Q: I'm starting from two sequences. The target is a secondary thiamine-phosphate synthase enzyme, possibly one domain of it: MIRHLEFKSRTRTDMIDITSAVQEQVRSAAVRNGVCHLFVLHTTAGITINEGADPAVQRDMVNFLDRLVPIDPYFTHAEGNSDAHIKSTLTGTSLTVFIVEGKLLLGSWQSIYLCEFDGPRHRRVAVKVVPDP
The binder is a nanobody, and this is the starting design: QVQLVESGGGLVQPGGSLRLSCAASGFISSFNFMGWYRQAPGKQRELVARFGNDIYWEYADSVKGRFTISGDNAKNTVYLQMNSLKPEDTAVYYCNAIKFPGPKSPEAYDYWGQGTQVTVSS

Predicted starting complex, target first:
Amino acid sequence: MIRHLEFKSRTRTDMIDITSAVQEQVRSAAVRNGVCHLFVLHTTAGITINEGADPAVQRDMVNFLDRLVPIDPYFTHAEGNSDAHIKSTLTGTSLTVFIVEGKLLLGSWQSIYLCEFDGPRHRRVAVKVVPDP
Amino acid sequence: QVQLVESGGGLVQPGGSLRLSCAASGFISSFNFMGWYRQAPGKQRELVARFGNDIYWEYADSVKGRFTISGDNAKNTVYLQMNSLKPEDTAVYYCNAIKFPGPKSPEAYDYWGQGTQVTVSS
Repeated sequence: MIRHLEFKSRTRTDMIDITSAVQEQVRSAAVRNGVCHLFVLHTTAGITINEGADPAVQRDMVNFLDRLVPIDPYFTHAEGNSDAHIKSTLTGTSLTVFIVEGKLLLGSWQSIYLCEFDGPRHRRVAVKVVPDP
Repeated sequence: QVQLVESGGGLVQPGGSLRLSCAASGFISSFNFMGWYRQAPGKQRELVARFGNDIYWEYADSVKGRFTISGDNAKNTVYLQMNSLKPEDTAVYYCNAIKFPGPKSPEAYDYWGQGTQVTVSS
């Protein structure tokens, strides 16, 4: 079964920790061992795993991505948000996380982040929890 | 010592509206999620709607577009606005709060209210 989770981003570039929402999907599905597939249903948002303990990491990532892919007057997309499309492509839009003993298999520093590149917006993440045979 | 108290249930005709309230004894922002479940006679309790601190929302497909969940941090209260009610929405509605004890815990603390009856009669 696929569930759609909705998140509201607050700023144009935003990183939202969605780990507990994903863990709740695993708990609700009662899957002890298996895989969790995550898919972002947007072309101007992405998903990644990165450090959850120090907010400076997210700040540095957001600031650097804005410098790496600035709005460029030579972009031709009519909506003017090609920087967000590029950031989405660089970040990626899907993840797979293993489930072991009811727990997302994440290292001590790892959290799952929904990355907004053209916010504030409502964003959807598809979650598919698949038990081991 | 978390206390959740529901109110606003009742009898309503099809197409009508109700607003459920859930008053919490502590800060609603301290929970990962707060929401509403419902249970009709002979059925399993099912998620209706839940949210997390103005960032996260989840709705059952059967209520999407008709029900809206919201919170008021100043009043420590969670609301469920129910519009275009149908007989199949008849159930006991329970307020729920979920707290994960650690950052990646597979288990959560569930807190439940006593429930409030919603009856939609044709």
Where do they meet?

A: Mostly on one strand of the target, Arg3 to Lys8, and the helix that carries Ser20 to Ser28, with target loops around Gly102 to Lys103 and Gly107 to Trp109 at the edge. Residue numbers simply count along each chain, not by an antibody scheme. In the binder, CDR1 offers Phe33, which sits against the target's Ser20 and Ala21. CDR2 runs beside the strand: its Ile55 and Trp57 make backbone hydrogen bonds to the target's Lys8 and Glu6, and Tyr56 covers Leu5, Phe7 and Ala21. Binder Arg50 pairs with target Glu24. CDR3 reaches the helix through Phe100, Ala108 and Asp110, and the loops through Lys104 and Pro106.

Q: Is any of this measured?

A: No. Structures and outcomes alike are computed by a prediction model, and nobody has tested binding in the laboratory. The baseline is the best design so far, and each trial is compared with it.

Q: Does the p.Glu58Gln variant, in CDR2, bind the target less well than the baseline?

A: No, it is predicted to bind much better, and it becomes the baseline. Glu58 forms a salt bridge with the target's Arg3, touches Leu5 and hydrogen-bonds to Gln25. Gln58 gives up the salt bridge and keeps the other two. The contact list doesn't explain a gain; possibly a neutral amide is cheaper to bury beside leucine than a charge.

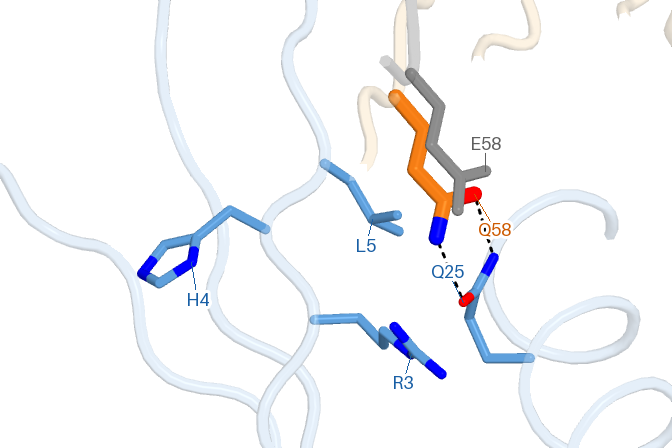
Close-up of p.Glu58Gln, with the old side chain gray, the new one orange and the target's Arg3, His4, Leu5 and Gln25 blue. In every panel, a dashed line is a polar contact in that particular model; the description keeps to bonds found in a majority of the models.

Q: What happens to binding of the target when the binder carries p.Phe33Thr in CDR1?

A: Binding probably deteriorates, by a large margin. In the baseline, Phe33 lies against the target's Ser20, Ala21 and Glu24. With Thr33 the model can't place the binder reliably, so there are no new contacts to compare. A likely reason is that threonine is too small and too polar to replace the aromatic ring.

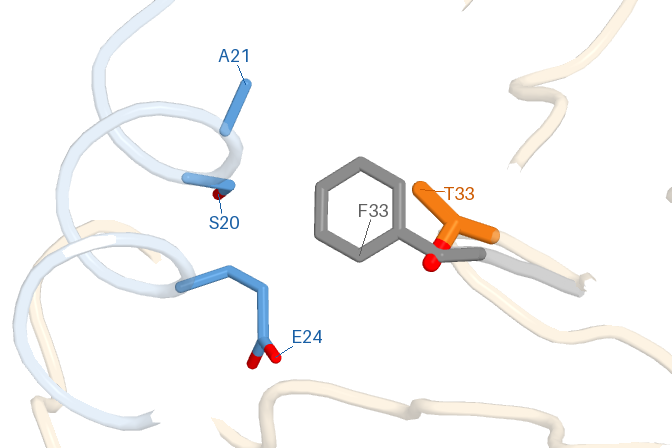
Close-up of p.Phe33Thr beside the target's Ser20, Ala21 and Glu24.

Q: I'm thinking about p.Phe33Trp, p.Tyr56Ser and p.Lys104Glu together. Worth it?

A: Probably not; binding is predicted to fall sharply, and again no pose can be trusted. At stake are Phe33's helix contacts, Tyr56's cover over the target's Leu5, Phe7 and Ala21, and the hydrogen bonds from Lys104's side chain to the backbone of target Ser108 and Gln110. Serine is a poor stand-in for a large ring, which may contribute, but the trial can't divide the blame among the three.

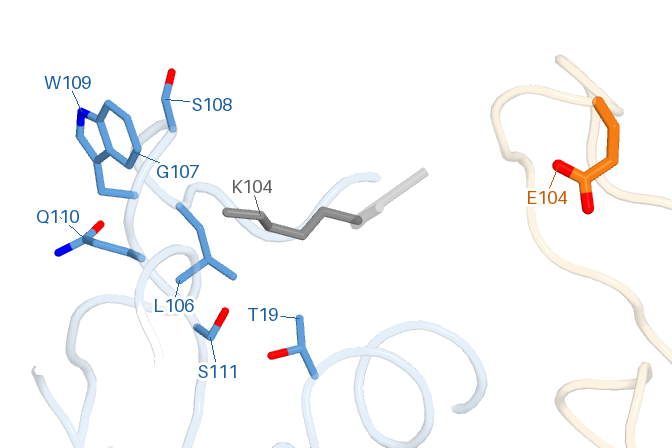
Close-up of p.Lys104Glu, laid onto the earlier design's pose, near the target's Gly107, Ser108, Trp109 and Gln110.

Q: Say whether p.Phe100Met, in CDR3, hurts or helps the binder's binding to the target.

A: Neither, according to the prediction, so the baseline keeps Phe100. Met100 touches the same target residues, Gln23 and Glu24, presumably because it is also large and hydrophobic. Elsewhere, Lys104 loses its hydrogen bonds to the target's backbone and Pro106 its contact with target Lys103, yet the ranking hardly moves.

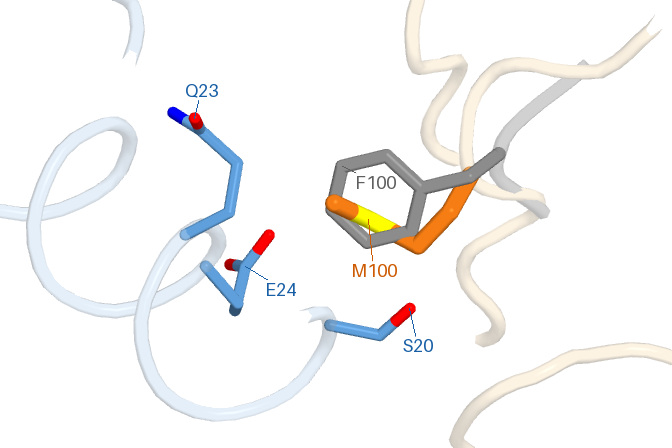
Close-up of p.Phe100Met beside the target's Ser20, Gln23 and Glu24.

Q: Gain, loss or no change from p.Asn32His, p.Tyr56Phe and p.Ala108Glu?

A: Loss, and a large one is predicted. His32 only grazes target Ser20, as Asn32 does, and Phe56 keeps all of Tyr56's contacts. Ala108 rests on the target's Arg27, whereas Glu108 hardly meets it, despite the opposite charge. The Lys104 and Pro106 contacts go too, but they also vanish with p.Phe100Met at no predicted cost. That makes Glu108 a suspect, not a proven cause.

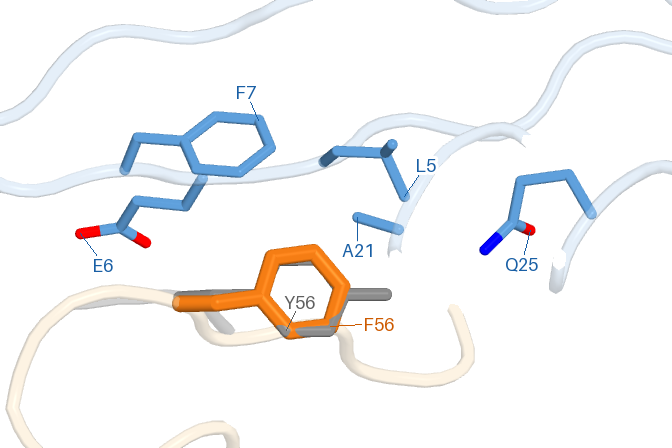
Close-up of p.Tyr56Phe beside the target's Leu5, Phe7, Ala21 and Gln25.

Q: Does the variant with p.Trp57Glu, p.Lys104Trp and p.Pro106Trp bind the target less well than the baseline?

A: Yes, much less well, by prediction, and its pose is unreliable. Trp57 makes a backbone hydrogen bond to the target's Glu6 and lays its side chain over Glu6, Lys8 and His122. A glutamate there would bring negative charge close to Glu6, a plausible source of trouble. The two CDR3 tryptophans change as well, so the cause stays open.

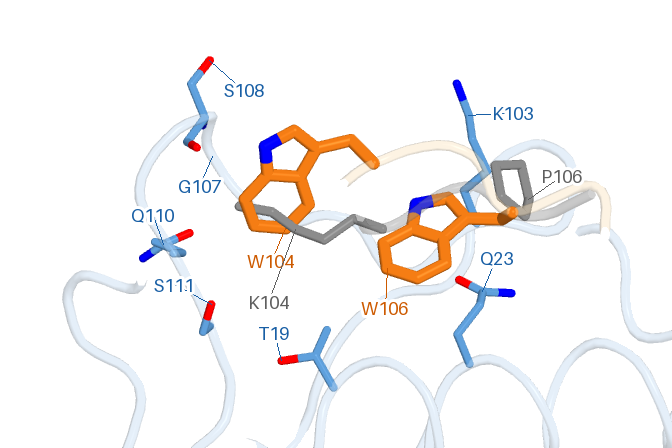
Close-up of p.Lys104Trp and p.Pro106Trp near the target's Lys103, Ser108 and Gln110.

Q: What happens to binding of the target when the binder carries p.Phe33Pro, p.Asp54Tyr and p.Tyr56Phe?

A: Binding probably deteriorates badly, with no dependable pose. Pro33 takes away the aromatic ring that sits on the target's helix, and Tyr54 removes a negative charge that lies near target Lys8. Losing the ring may matter most, since p.Phe33Thr alone also fares badly, but this trial doesn't separate the edits.

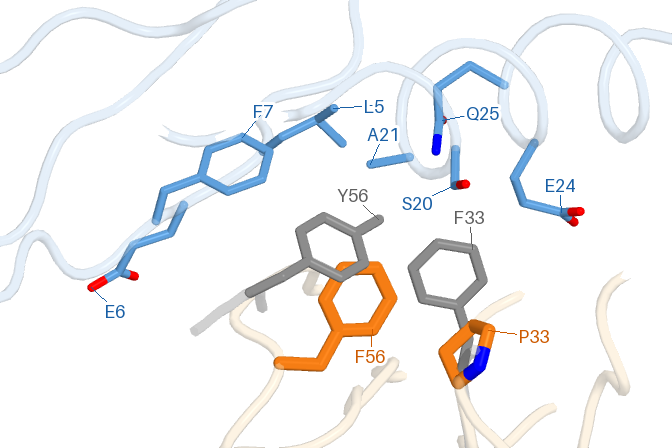
Close-up of p.Tyr56Phe and p.Phe33Pro, laid onto the earlier design's pose, near the target's Leu5, Phe7, Ser20, Ala21 and Glu24.

Q: I'm thinking about p.Phe33Ile for the binder. It's still hydrophobic. Worth it?

A: Probably not; a large drop in binding is predicted. Ile33 still meets the target's Glu24 but leaves Ser20 and Ala21. New polar contacts appear elsewhere: Arg50 to target Ser28, Asp54 to Lys8 and Tyr56 to Gln25. They don't rescue the design. The inference is that this spot needs the breadth of an aromatic ring, not just a greasy side chain.

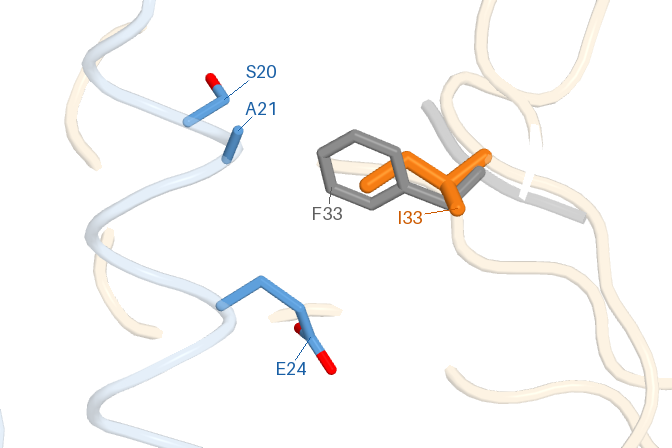
Close-up of p.Phe33Ile beside the target's Ser20, Ala21 and Glu24.

Q: Say whether p.Ala108Leu hurts or helps the binder's binding to the target.

A: It hurts, and the predicted loss is large, even though Leu108 touches more of the target: Gln23 and Glu24 as well as Arg27. Lys104 trades its backbone hydrogen bonds for contact with target Ser108. More contact clearly isn't enough here; perhaps the bulkier side chain crowds a place that suits a small one.

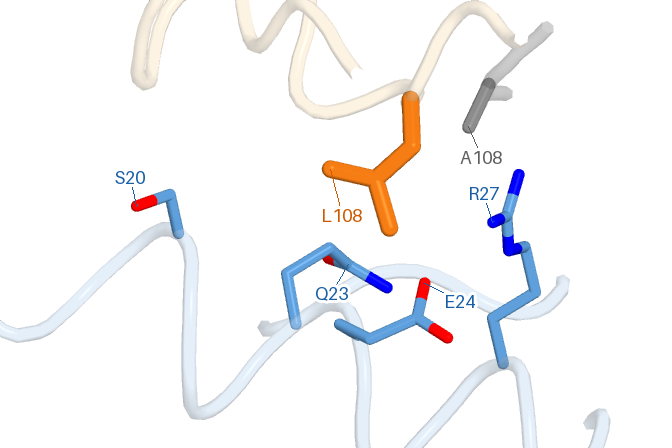
Close-up of p.Ala108Leu beside the target's Ser20, Gln23, Glu24 and Arg27.

Q: Gain, loss or no change from p.Asn32Asp, p.Tyr56Phe and p.Phe100Met?

A: Gain, says the prediction, and all three edits are carried into the new baseline. Asp32 drops the slight touch on target Ser20, while Phe56 and Met100 keep their predecessors' contacts. Lys104 and Pro106 lose theirs, as they do with p.Phe100Met alone. Since that edit is neutral by itself, the benefit may lie in the other two or in the combination; the contacts don't say which.

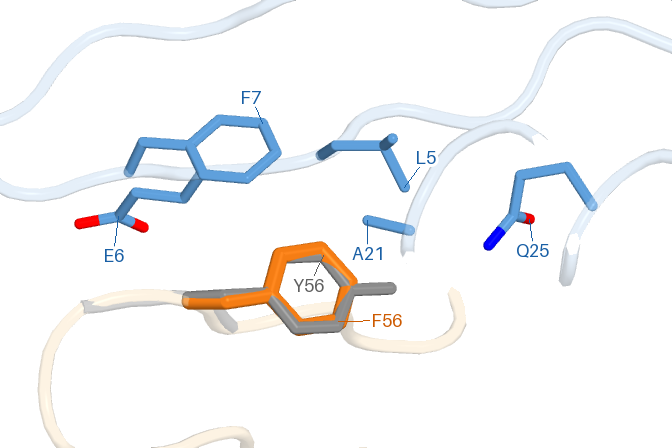
Close-up of p.Tyr56Phe beside the target's Leu5, Glu6, Phe7, Ala21 and Gln25.

Q: Does the p.Asp54Ser variant bind the target less well than the baseline?

A: Yes, less well, on the model's reckoning. Asp54 lies at the margin of the site, just reaching the target's Lys8; Ser54 just reaches Arg10 instead. The likeliest reason is the loss of a negative charge near a positively charged stretch of the target.

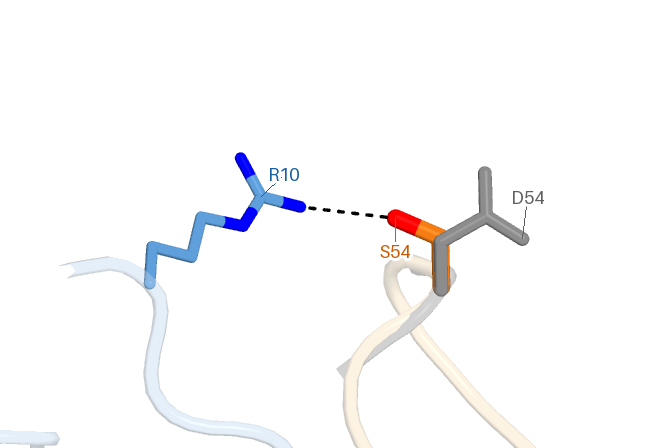
Close-up of p.Asp54Ser beside the target's Arg10.

Q: What happens to binding of the target when the binder carries p.Trp57Phe, p.Ile98Val and p.Met100Phe?

A: Binding probably deteriorates a great deal. Phe57 keeps the backbone hydrogen bond to target Glu6 and the contact with Lys8, but its smaller ring no longer covers Glu6 and His122. Val98 has only a faint hold on target Glu24, where Ile98 sits firmly. Phe100 even adds Arg27 to its contacts. Lost bulk at 57 and 98 is a reasonable suspicion, though the edits come as a set.

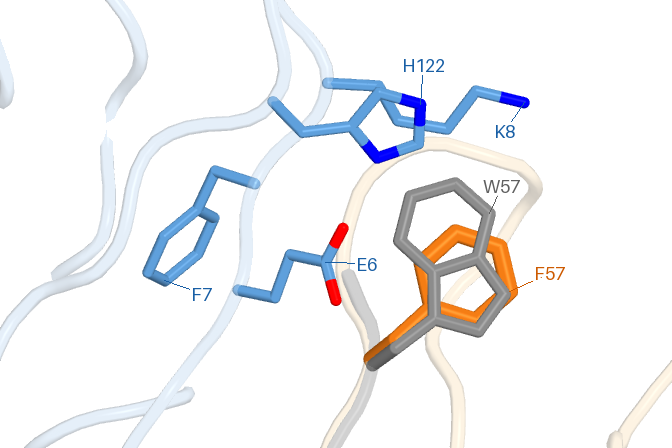
Close-up of p.Trp57Phe beside the target's Glu6, Phe7, Lys8 and His122.

Q: I'm thinking about p.Gly102Ser, in CDR3. Worth it?

A: Not for binding; no change is expected, and the baseline stays put. Neither Gly102 nor Ser102 has a steady contact with the target, which fits the flat result. The binder's Lys64 no longer sits close to the like-charged Arg124 of the target, but that brings no visible benefit.

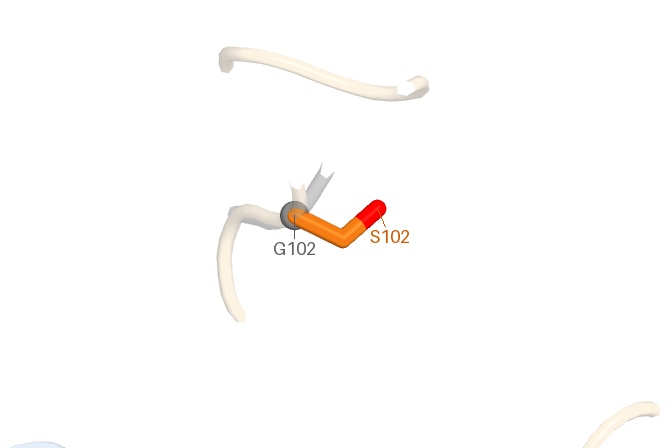
Close-up of p.Gly102Ser, with no target residue close enough to be drawn.

Q: Say whether p.Glu107Asp hurts or helps the binder's binding to the target.

A: Neither, as far as the model can tell, and Glu107 stays. It forms a salt bridge with the target's Lys103, while Asp107, one carbon shorter, only skims that lysine. The pairing seems to contribute little, perhaps because it lies at the edge of the site.

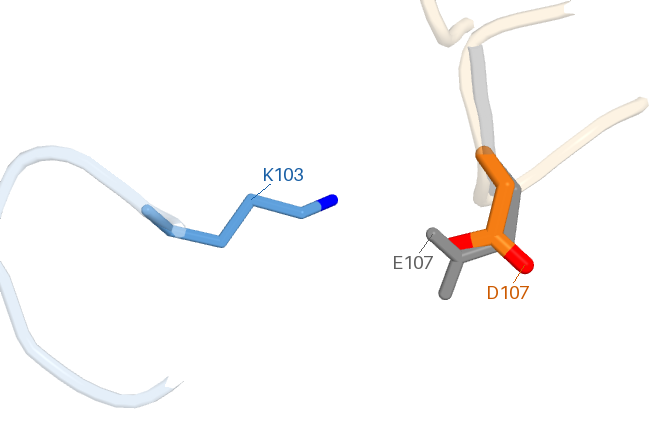
Close-up of p.Glu107Asp beside the target's Lys103.

Q: Gain, loss or no change from p.Met100Tyr, p.Pro101Val and p.Glu107Asp?

A: Gain, by prediction, and all three join the baseline. Met100 touches target Gln23 and Glu24. Tyr100 meets Gln23 and Arg27 and hydrogen-bonds to Glu24, both backbone and side chain. Lys104 regains its hydrogen bonds to the backbone of target Ser108 and Gln110, and Pro106 its contact with Lys103. Tyrosine's added polar group is the natural explanation, but p.Pro101Val, at a position without steady target contact, can't be ruled out. p.Glu107Asp is neutral when tried alone.

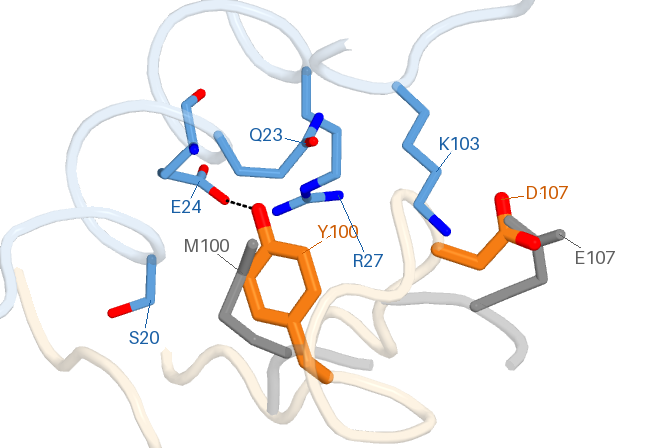
Close-up of p.Met100Tyr and p.Glu107Asp near the target's Gln23, Glu24, Arg27 and Lys103.

Q: Does the variant with p.Ile55Val, p.Tyr100Asn and p.Lys104Leu bind the target less well than the baseline?

A: Yes, a plain loss is predicted. Val55 keeps the backbone hydrogen bond to the target's Lys8. Asn100, however, has no steady contact, so everything Tyr100 does at the helix is gone. Leu104 touches target Ser108 but can't replace lysine's side-chain hydrogen bonds. Either change could be responsible, or both.

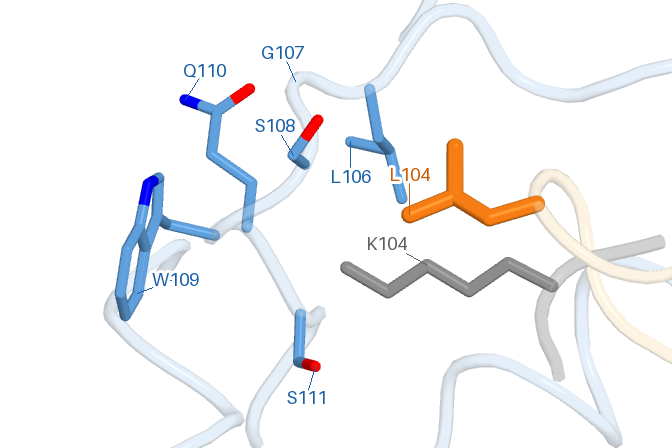
Close-up of p.Lys104Leu near the target's Gly107, Ser108, Trp109 and Gln110.

Q: What happens to binding of the target when the binder carries p.Phe56Thr, p.Tyr59Ser and p.Ile98His?

A: Binding probably deteriorates severely, and the model gives no trustworthy pose. Phe56 covers the target's Leu5, Phe7 and Ala21, Ile98 sits on Glu24, and Tyr59 just brushes His4. Replacing hydrophobic bulk with small or polar groups likely weakens the hold, though no single edit can be singled out.

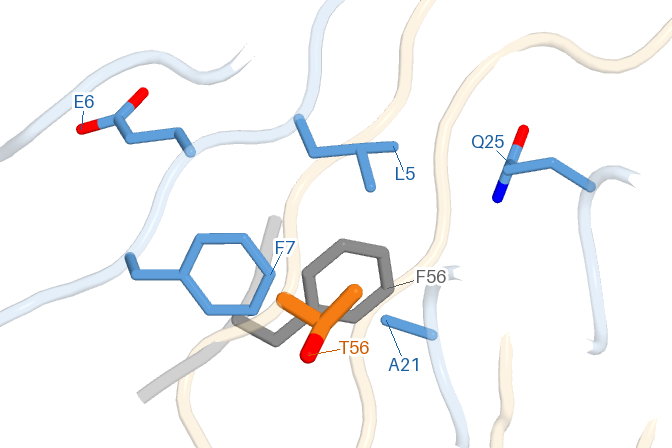
Close-up of p.Phe56Thr, laid onto the earlier design's pose, near the target's Leu5, Phe7, Ala21 and Gln25.

Q: So which design comes out on top?

A: The one carrying p.Asn32Asp, p.Tyr56Phe, p.Glu58Gln, p.Phe100Tyr, p.Pro101Val and p.Glu107Asp relative to the start. It is predicted to bind far better than the starting design, and its modelled interface is confident. The full sequence: QVQLVESGGGLVQPGGSLRLSCAASGFISSFDFMGWYRQAPGKQRELVARFGNDIFWQYADSVKGRFTISGDNAKNTVYLQMNSLKPEDTAVYYCNAIKYVGPKSPDAYDYWGQGTQVTVSS

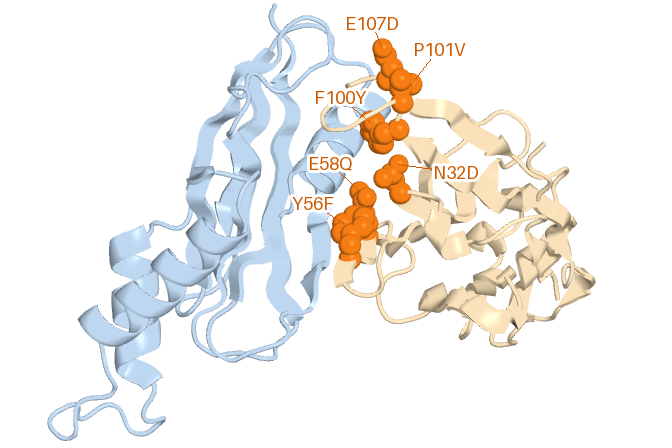
The whole final complex, with the target pale blue, the binder pale orange and the side chains that differ from the start as orange spheres.

Q: What does this target want from a binder?

A: The predictions favor an aromatic anchor on the helix: phenylalanine at binder position 33, where threonine or isoleucine alone costs a lot. They also favor a small residue at 108, since leucine alone does badly despite extra contacts. At 58, neutral glutamine beats glutamate, and at 54 aspartate beats serine.

Other lessons are less certain because edits came together. Keep a large aromatic at 56 over the target's Leu5, Phe7 and Ala21, tryptophan at 57, and isoleucine at 98. At 100, phenylalanine and methionine are interchangeable in the one direct test; tyrosine, which can also hydrogen-bond to target Glu24, arrives with a gain, and asparagine with a loss. Lysine at 104 looks useful, but its hydrogen bonds can disappear without a predicted penalty.

Positions 102 and 107 tolerate the small changes tried. Arg50 and Asp110, which pair with the target's Glu24 and Arg27, are never varied, so their worth is untested. Above all, avoid shrinking the aromatic anchors, crowding 108, or judging an edit by its number of contacts alone.